# Recognizing a Charged and Aromatic Surface on CwlK: An Antibody Case Study

The target was CwlK, a bacterial endopeptidase that cuts peptides of the cell wall. The binder was an antibody Fv, with residues numbered sequentially along each chain. Structures and effects on binding alike were computed, not measured, so whether any design truly binds is unknown.

Target: MTLNAKSIERLTGVHPHLVAIVQRTAAASAIPFQVSEGLRTPERQRELVAKGASQTQNSRHLTGHAVDVVLLNPDGSANWDFAKYREFSKDFLAAAAALSHPVIWGGAWTTLRDGPHFELDRKVYP

Starting design: VH: EVQLQQSGAELVRPGASVKLSCTTSGFTLKSFATHWVKQRPEQGLEWIGRLDSDENDTKYDPKFQGKATITVDTSSNTAYLHLSSLTSEDTAVYYCDGYTMKDKIKYWGPGTSVTVSS VL: DIVMTQSPSSLTVTTGEKVTMTCKSSQSISSGSSGYRIFTWYQQKPGQSPKLLIYWASTRQSGVPDRFTGSGSGTDFTLSISGVQAEDLAVYYCQNSDVTPVTFGAGTKLELK

Backbone model:
Amino acid sequence: MTLNAKSIERLTGVHPHLVAIVQRTAAASAIPFQVSEGLRTPERQRELVAKGASQTQNSRHLTGHAVDVVLLNPDGSANWDFAKYREFSKDFLAAAAALSHPVIWGGAWTTLRDGPHFELDRKVYP
Amino acid sequence: EVQLQQSGAELVRPGASVKLSCTTSGFTLKSFATHWVKQRPEQGLEWIGRLDSDENDTKYDPKFQGKATITVDTSSNTAYLHLSSLTSEDTAVYYCDGYTMKDKIKYWGPGTSVTVSS
Amino acid sequence: DIVMTQSPSSLTVTTGEKVTMTCKSSQSISSGSSGYRIFTWYQQKPGQSPKLLIYWASTRQSGVPDRFTGSGSGTDFTLSISGVQAEDLAVYYCQNSDVTPVTFGAGTKLELK
Repeated sequence: MTLNAKSIERLTGVHPHLVAIVQRTAAASAIPFQVSEGLRTPERQRELVAKGASQTQNSRHLTGHAVDVVLLNPDGSANWDFAKYREFSKDFLAAAAALSHPVIWGGAWTTLRDGPHFELDRKVYP
Repeated sequence: EVQLQQSGAELVRPGASVKLSCTTSGFTLKSFATHWVKQRPEQGLEWIGRLDSDENDTKYDPKFQGKATITVDTSSNTAYLHLSSLTSEDTAVYYCDGYTMKDKIKYWGPGTSVTVSS
Repeated sequence: DIVMTQSPSSLTVTTGEKVTMTCKSSQSISSGSSGYRIFTWYQQKPGQSPKLLIYWASTRQSGVPDRFTGSGSGTDFTLSISGVQAEDLAVYYCQNSDVTPVTFGAGTKLELK
């Protein structure tokens, strides 16, 4: 698939290695998706905290080291079935491996399982 | 609004079994990994296990292998905790909890009290 | 299994004091497979369900007052409350969520004089 204009805009300020992974995933994956968030401004972080949606002061979005995706149904609506995020993560992680850009998938987290979230591995990208 | 609702208190005899329920509203279990936690009176929290409804996969703390079974009925948005061969050590409050990836919020149920008494 | 050791088991303090409690893990959390500090603090008030307080070692959940501060890495983690309020009467639990089985500390009970 080809990334839409909103997804490309949301990659502005995201680490180039993570942008490369997203672009490769878009070319290889059969699962339609958009980038729902890339670089997060301090103002946006305060908004999410006020809503109870996110409180991380160490969020990798603040430094351009993370992206969130939203997977799409055939009708263009958002898909919130975690099984689709697990399937998609295999394509994303394969793209990361092919580029030798290590990533962590939020959907592998035990108690705060965040299927949309992907970030560059802190061990390699501090 | 997302809520976790749990079944009512249980008074049971030693050797019996009980099945506790946790019903979700405001989201689908397909977007949710359900965890179960035990708390004995005046004591701390013990993780029992989790169910990944997307793969129908469960993981348990070894201490609960053979004691607890976690299942799900996705058509009713209900997760279950089955406890077998009950003893006085099973007298506790049992919580369900989970994290919604859409809202990125962790929810806890109100707990179900189980009392094992002869 | 990762053993979580909390200390002290209880604290008795006066309103307005600063309190500090610790949690030590038997294995490093910040060097796990995720490279992420997946370490959580919960607050449980009498008769209530646990409430998420701090996640990822230092991030406050929405609605948690800024007098609560989480810190630490590796095996050593700290929860501090600056200017304790009467409503903070609770048991505080740490949790390892990095690997299964998920494990909790035994808790620190905060009491007010």

In the starting model, the heavy chain covered a target patch rich in arginine. Asp52, Asp54 and Glu55 of CDR-H2 formed salt bridges with target Arg86, and Asp52 also reached target Arg113. In CDR-H3, Met101 sat among target Trp80, Phe82, Tyr85 and Pro116, while Lys104 paired with target Asp68 and Asp114. The light chain lay over target Trp109 and Leu112, using Tyr36, Tyr55 and Trp56.

## Heavy-chain CDR-H1 and CDR-H2

The first design carried S31N + F32I in the heavy chain. Ser31 had made only slight contact with target Trp80, Phe82 and Arg113, and Phe32 had grazed Arg113. The pair was expected to reduce affinity, and the starting design remained the working design. The Asn31 side chain hydrogen-bonded to the backbone of target Trp80 and Phe82, but neighboring Lys30 lost its backbone pairing with Phe82. That loss may have outweighed the new polar contacts.

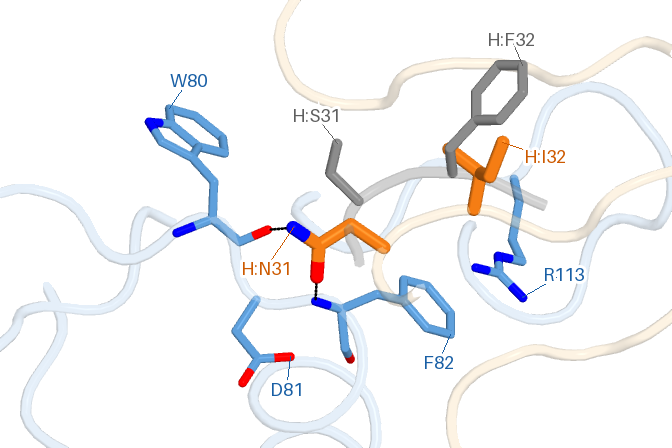
Heavy-chain S31N + F32I near target Trp80, Asp81, Phe82 and Arg113, with old side chains in gray, new ones in orange and target residues in blue. Here and below, any dashes link polar atoms that lie close in one sampled model; the text counts only contacts that most of the models share.

The next design combined F32Q + D52E + D103F, all in the heavy chain. Phe32 grazed target Arg113, Asp52 held Arg86 and Arg113 through salt bridges, and Asp103 had no steady contact. Predicted binding was improved, and this became the working design. Glu52 kept both target arginines, the backbone of Gln32 hydrogen-bonded to Arg113, and Phe103 still touched nothing steadily. Glutamate's retained negative charge suits the arginines, but the contribution of each replacement is unknown.

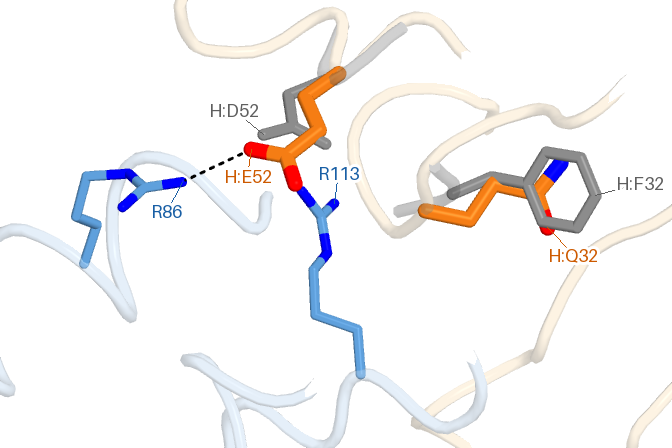
Heavy-chain F32Q and D52E beside target Arg86 and Arg113.

## The light-chain loops

Light-chain V102P changed a CDR-L3 residue that lightly touched target Thr110. Predicted binding was greatly reduced, so the replacement was dropped. Pro102 had no steady contact, and across the interface heavy-chain Asp54 lost its salt bridge with target Arg113. Proline's rigid ring may have disturbed the loop's shape.

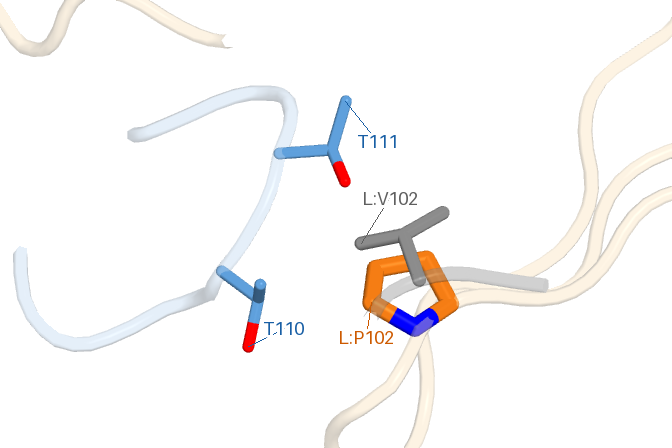
Light-chain V102P near target Thr110 and Thr111.

Another design joined heavy-chain K106S + light-chain T59Q + light-chain Q95T. Lys106 had packed against target Leu112, Thr59 against Thr56 and Asn58, and Gln95 had brushed Thr111. The combination was expected to reduce affinity severely, leaving the working design in place. Its model was too uncertain to show where the new side chains went. Shortening Lys106 may have cost contact with Leu112, but the three effects cannot be separated.

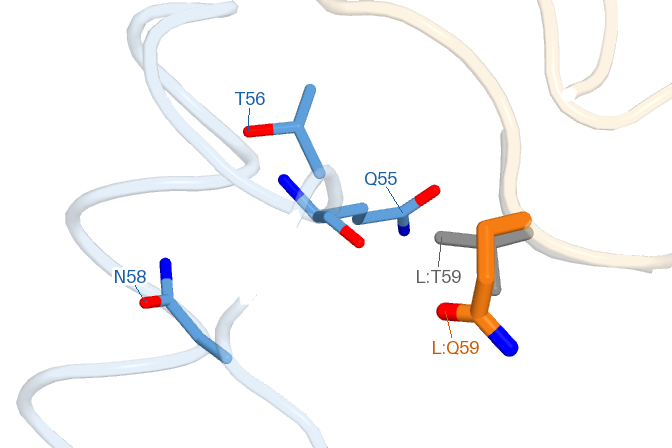
Light-chain T59Q near target Gln55, Thr56 and Asn58.

## CDR-H2 acids and the neighboring light chain

Heavy-chain D54K came with light-chain S34T. Asp54 had packed on target Phe82 and Ala83 and formed salt bridges with Arg86 and Arg113; Ser34 had lightly touched Ile104 and Trp109. Predicted binding was much reduced, and the pair was set aside. No dependable placement emerged for either new residue. Lysine would bring positive charge toward the target's arginines, a likely source of repulsion.

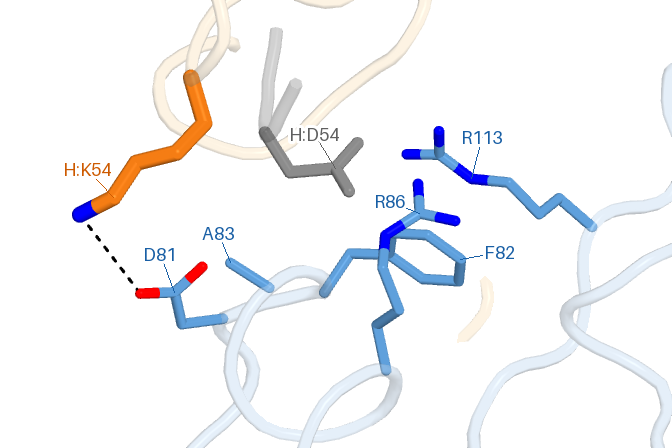
Heavy-chain D54K near target Asp81, Phe82, Ala83, Arg86 and Arg113.

The same heavy-chain position was then changed by D54E, together with light-chain S33N + S58T. Ser33 had slight contact with target Ile104 and Lys123, and Ser58 with Asn58. This design was expected to reduce affinity, so Asp54 stayed. Glu54 still packed on Phe82 and Ala83, but it lost the salt bridges with Arg86 and Arg113 and came close to Asp81. Repulsion between these like charges may have contributed; the light-chain contacts remained slight.

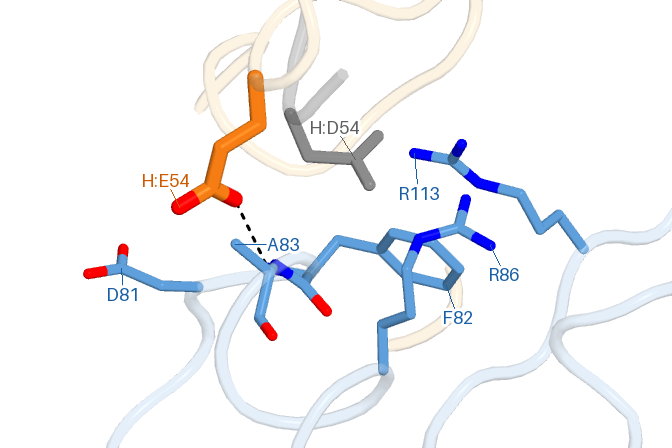
Heavy-chain D54E near target Asp81, Phe82, Ala83, Arg86 and Arg113.

Y36L + S62V + Q95H altered only the light chain. Tyr36 had packed on target Trp109, Glu119 and Arg122 and hydrogen-bonded to the latter two; the Ser62 side chain had bonded to the backbone of Ala53 and Ser54; Gln95 had grazed Thr111. Predicted binding was reduced, and none of the three was kept. Leu36 retained only Trp109, Val62 had no steady contact, and His95 packed on Thr111. Leucine and valine cannot replace the lost side-chain hydrogen bonds, which may explain part of the decline.

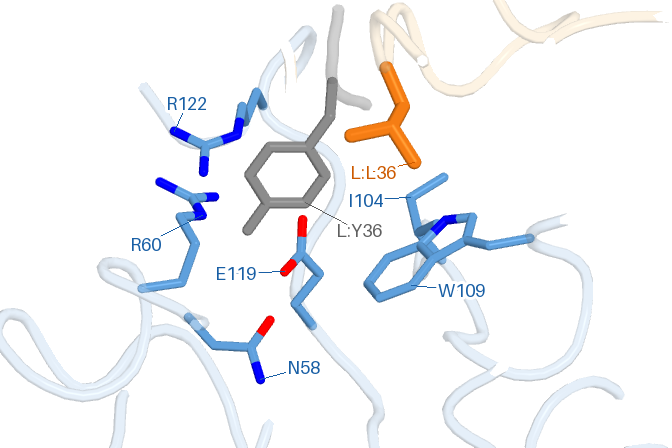
Light-chain Y36L near target Asn58, Arg60, Ile104, Trp109, Glu119 and Arg122.

Heavy-chain E55I was tested alone. Glu55 had both packed on target Arg86 and formed a salt bridge with it. The replacement was expected to enhance affinity and entered the working design. Ile55 still packed on Arg86, without the salt bridge, while Asp54 lost its contact with Phe82 and its salt bridge with Arg113. The contacts do not account for the gain; a lower cost of burying charge is one possibility.

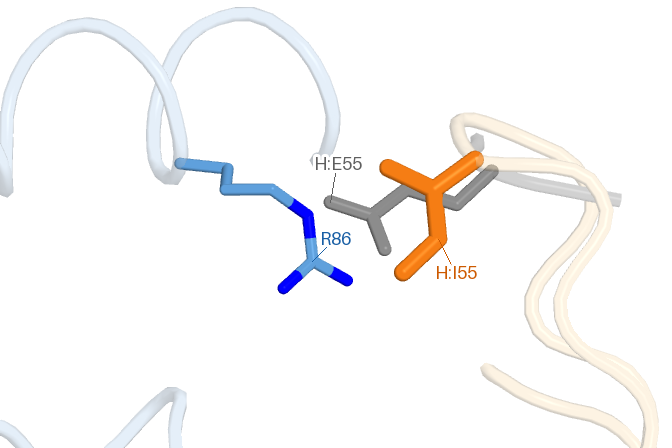
Heavy-chain E55I beside target Arg86.

## The rim and the tyrosine contact

S31Y + F103D returned to the heavy chain. Ser31 still made slight contact with target Trp80, Phe82 and Arg113, and Phe103 had no steady contact; F103D restored the starting residue there. Predicted binding fell sharply, and the working design was unchanged. The new contacts could not be modelled reliably. Tyrosine's bulk may have been hard to fit at position 31, though the pair leaves the cause open.

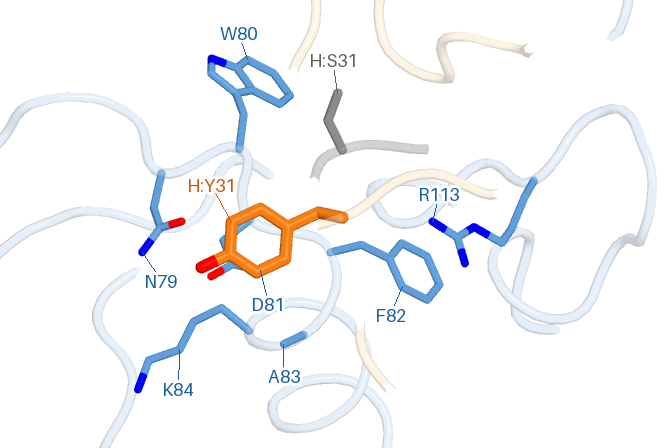
Heavy-chain S31Y laid onto the earlier design's pose, near target Asn79, Trp80, Asp81, Phe82, Ala83, Lys84 and Arg113.

Light-chain Y36R was a single replacement. Tyr36 had packed on target Trp109 and Glu119 and hydrogen-bonded to Glu119. It was expected to reduce affinity, so the tyrosine remained. Arg36 packed on Trp109 and gained a salt bridge with Glu119, but sat near Arg122. Repulsion between the two positive charges may have offset that gain.

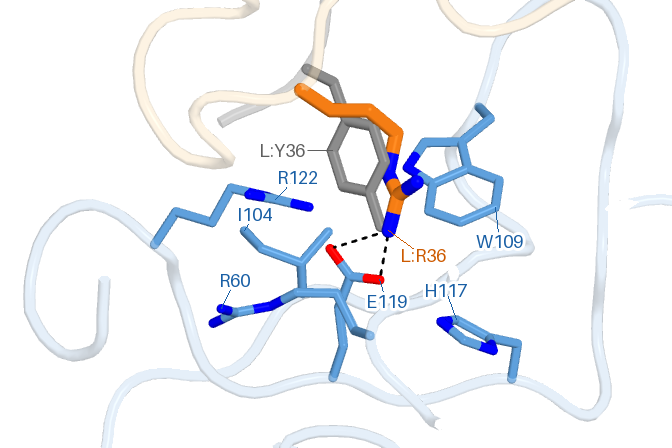
Light-chain Y36R near target Arg60, Ile104, Trp109, His117, Glu119 and Arg122.

## CDR-H3 and its surroundings

The next design paired heavy-chain K102R with light-chain G35S. Lys102 had packed on target Trp80, and Gly35 had grazed Arg122. Predicted binding was improved, and both replacements were carried forward. Arg102 still packed on Trp80; Ser35 made no steady contact, while nearby Tyr36 exchanged its contacts with Trp109 and Glu119 for a hydrogen bond to Arg122. Arginine's broad, flat charged group may suit the aromatic Trp80, but the benefit cannot be assigned to either replacement.

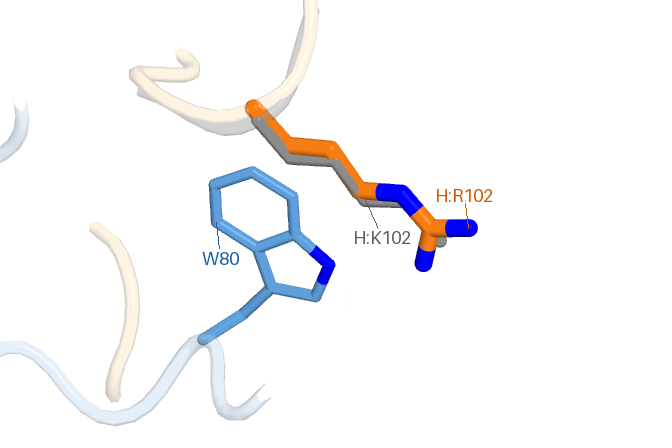
Heavy-chain K102R beside target Trp80.

Heavy-chain Y99W was joined by light-chain R60K. Tyr99 had packed on target Leu112, Arg113 and Asp114, and Arg60 had lightly touched Gln55. Predicted binding was reduced, and the pair was not retained. The Trp99 side chain gained a hydrogen bond to the backbone of Arg113, and that of Lys60 one to Gly52, but the antibody shifted and CDR-H1 lost several contacts. Tryptophan's greater size may have driven the shift.

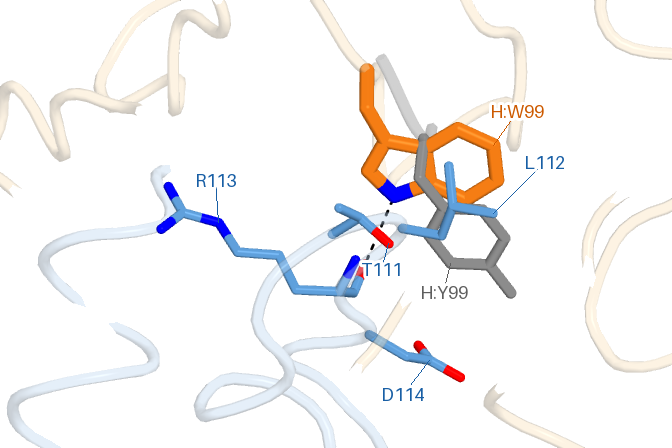
Heavy-chain Y99W near target Thr111, Leu112, Arg113 and Asp114.

Heavy-chain I105K replaced a residue with no steady target contact. It was expected to reduce affinity, and Ile105 was kept. Lys105 also lacked steady contact, even as Asp54 regained its salt bridge with target Arg113. The contacts offer no explanation for the decline.

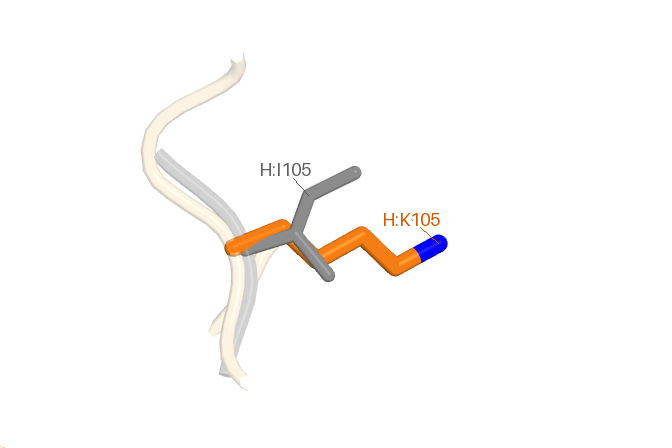
Heavy-chain I105K, with no target residue close enough to be drawn.

Heavy-chain K104S was combined with light-chain Y55S. Lys104 had formed salt bridges with target Asp68 and Asp114, and Tyr55 had packed on Leu112. Predicted binding was greatly reduced, so neither was adopted. The new contacts were too uncertain to describe. Serine lacks lysine's positive charge and tyrosine's aromatic ring, so both losses may have mattered.

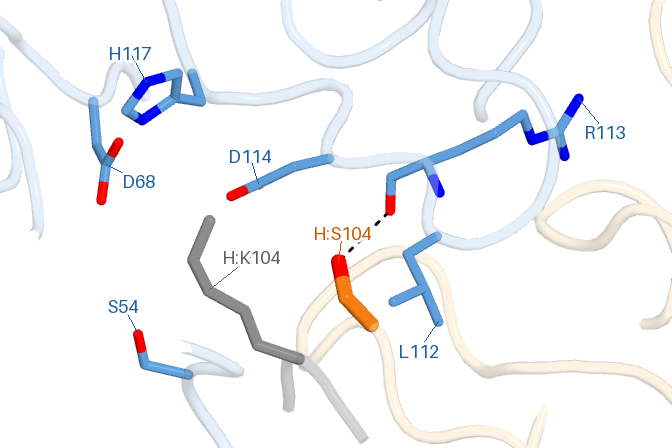
Heavy-chain K104S near target Ser54, Asp68, Leu112, Arg113, Asp114 and His117.

## The assembled interface

The best design overall was the one that introduced K102R + G35S. It also carried heavy-chain F32Q + D52E + E55I + D103F, and its predicted binding was much improved over the starting design. Confidence in its modelled interface was moderate.

Final design: VH: EVQLQQSGAELVRPGASVKLSCTTSGFTLKSQATHWVKQRPEQGLEWIGRLESDINDTKYDPKFQGKATITVDTSSNTAYLHLSSLTSEDTAVYYCDGYTMRFKIKYWGPGTSVTVSS VL: DIVMTQSPSSLTVTTGEKVTMTCKSSQSISSGSSSYRIFTWYQQKPGQSPKLLIYWASTRQSGVPDRFTGSGSGTDFTLSISGVQAEDLAVYYCQNSDVTPVTFGAGTKLELK

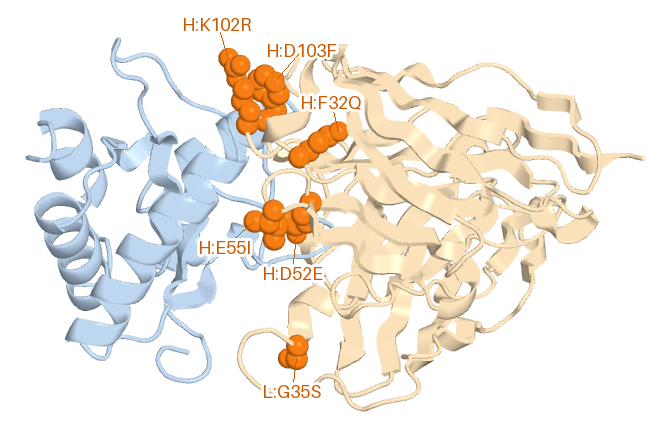
The whole final complex, with the target in pale blue, the binder in pale orange and side chains that differ from the start as orange spheres.

The predictions favored an acidic CDR-H2 facing target Arg86 and Arg113, but not acid everywhere. Glu52 kept those salt bridges, Asp54 fared better than designs with lysine or glutamate there, and isoleucine beat glutamate at position 55. Only the last comparison was made in isolation.

In CDR-H3, they favored a positive residue at 104 facing target Asp68 and Asp114, tyrosine at 99, and a long, positive side chain at 102 against Trp80, though partner replacements leave doubt about each. Met101, never varied, filled the hydrophobic area around Trp80 and Phe82. Ile105 was better than lysine even without touching the target.

On the light chain, Tyr36 was favored over arginine, and probably over leucine, near target Glu119 and Arg122. Proline at 102 was best avoided. Bulk at heavy-chain 31 and loss of the polar side chain at light-chain 62 also look unwise, but those replacements were tested only in combination.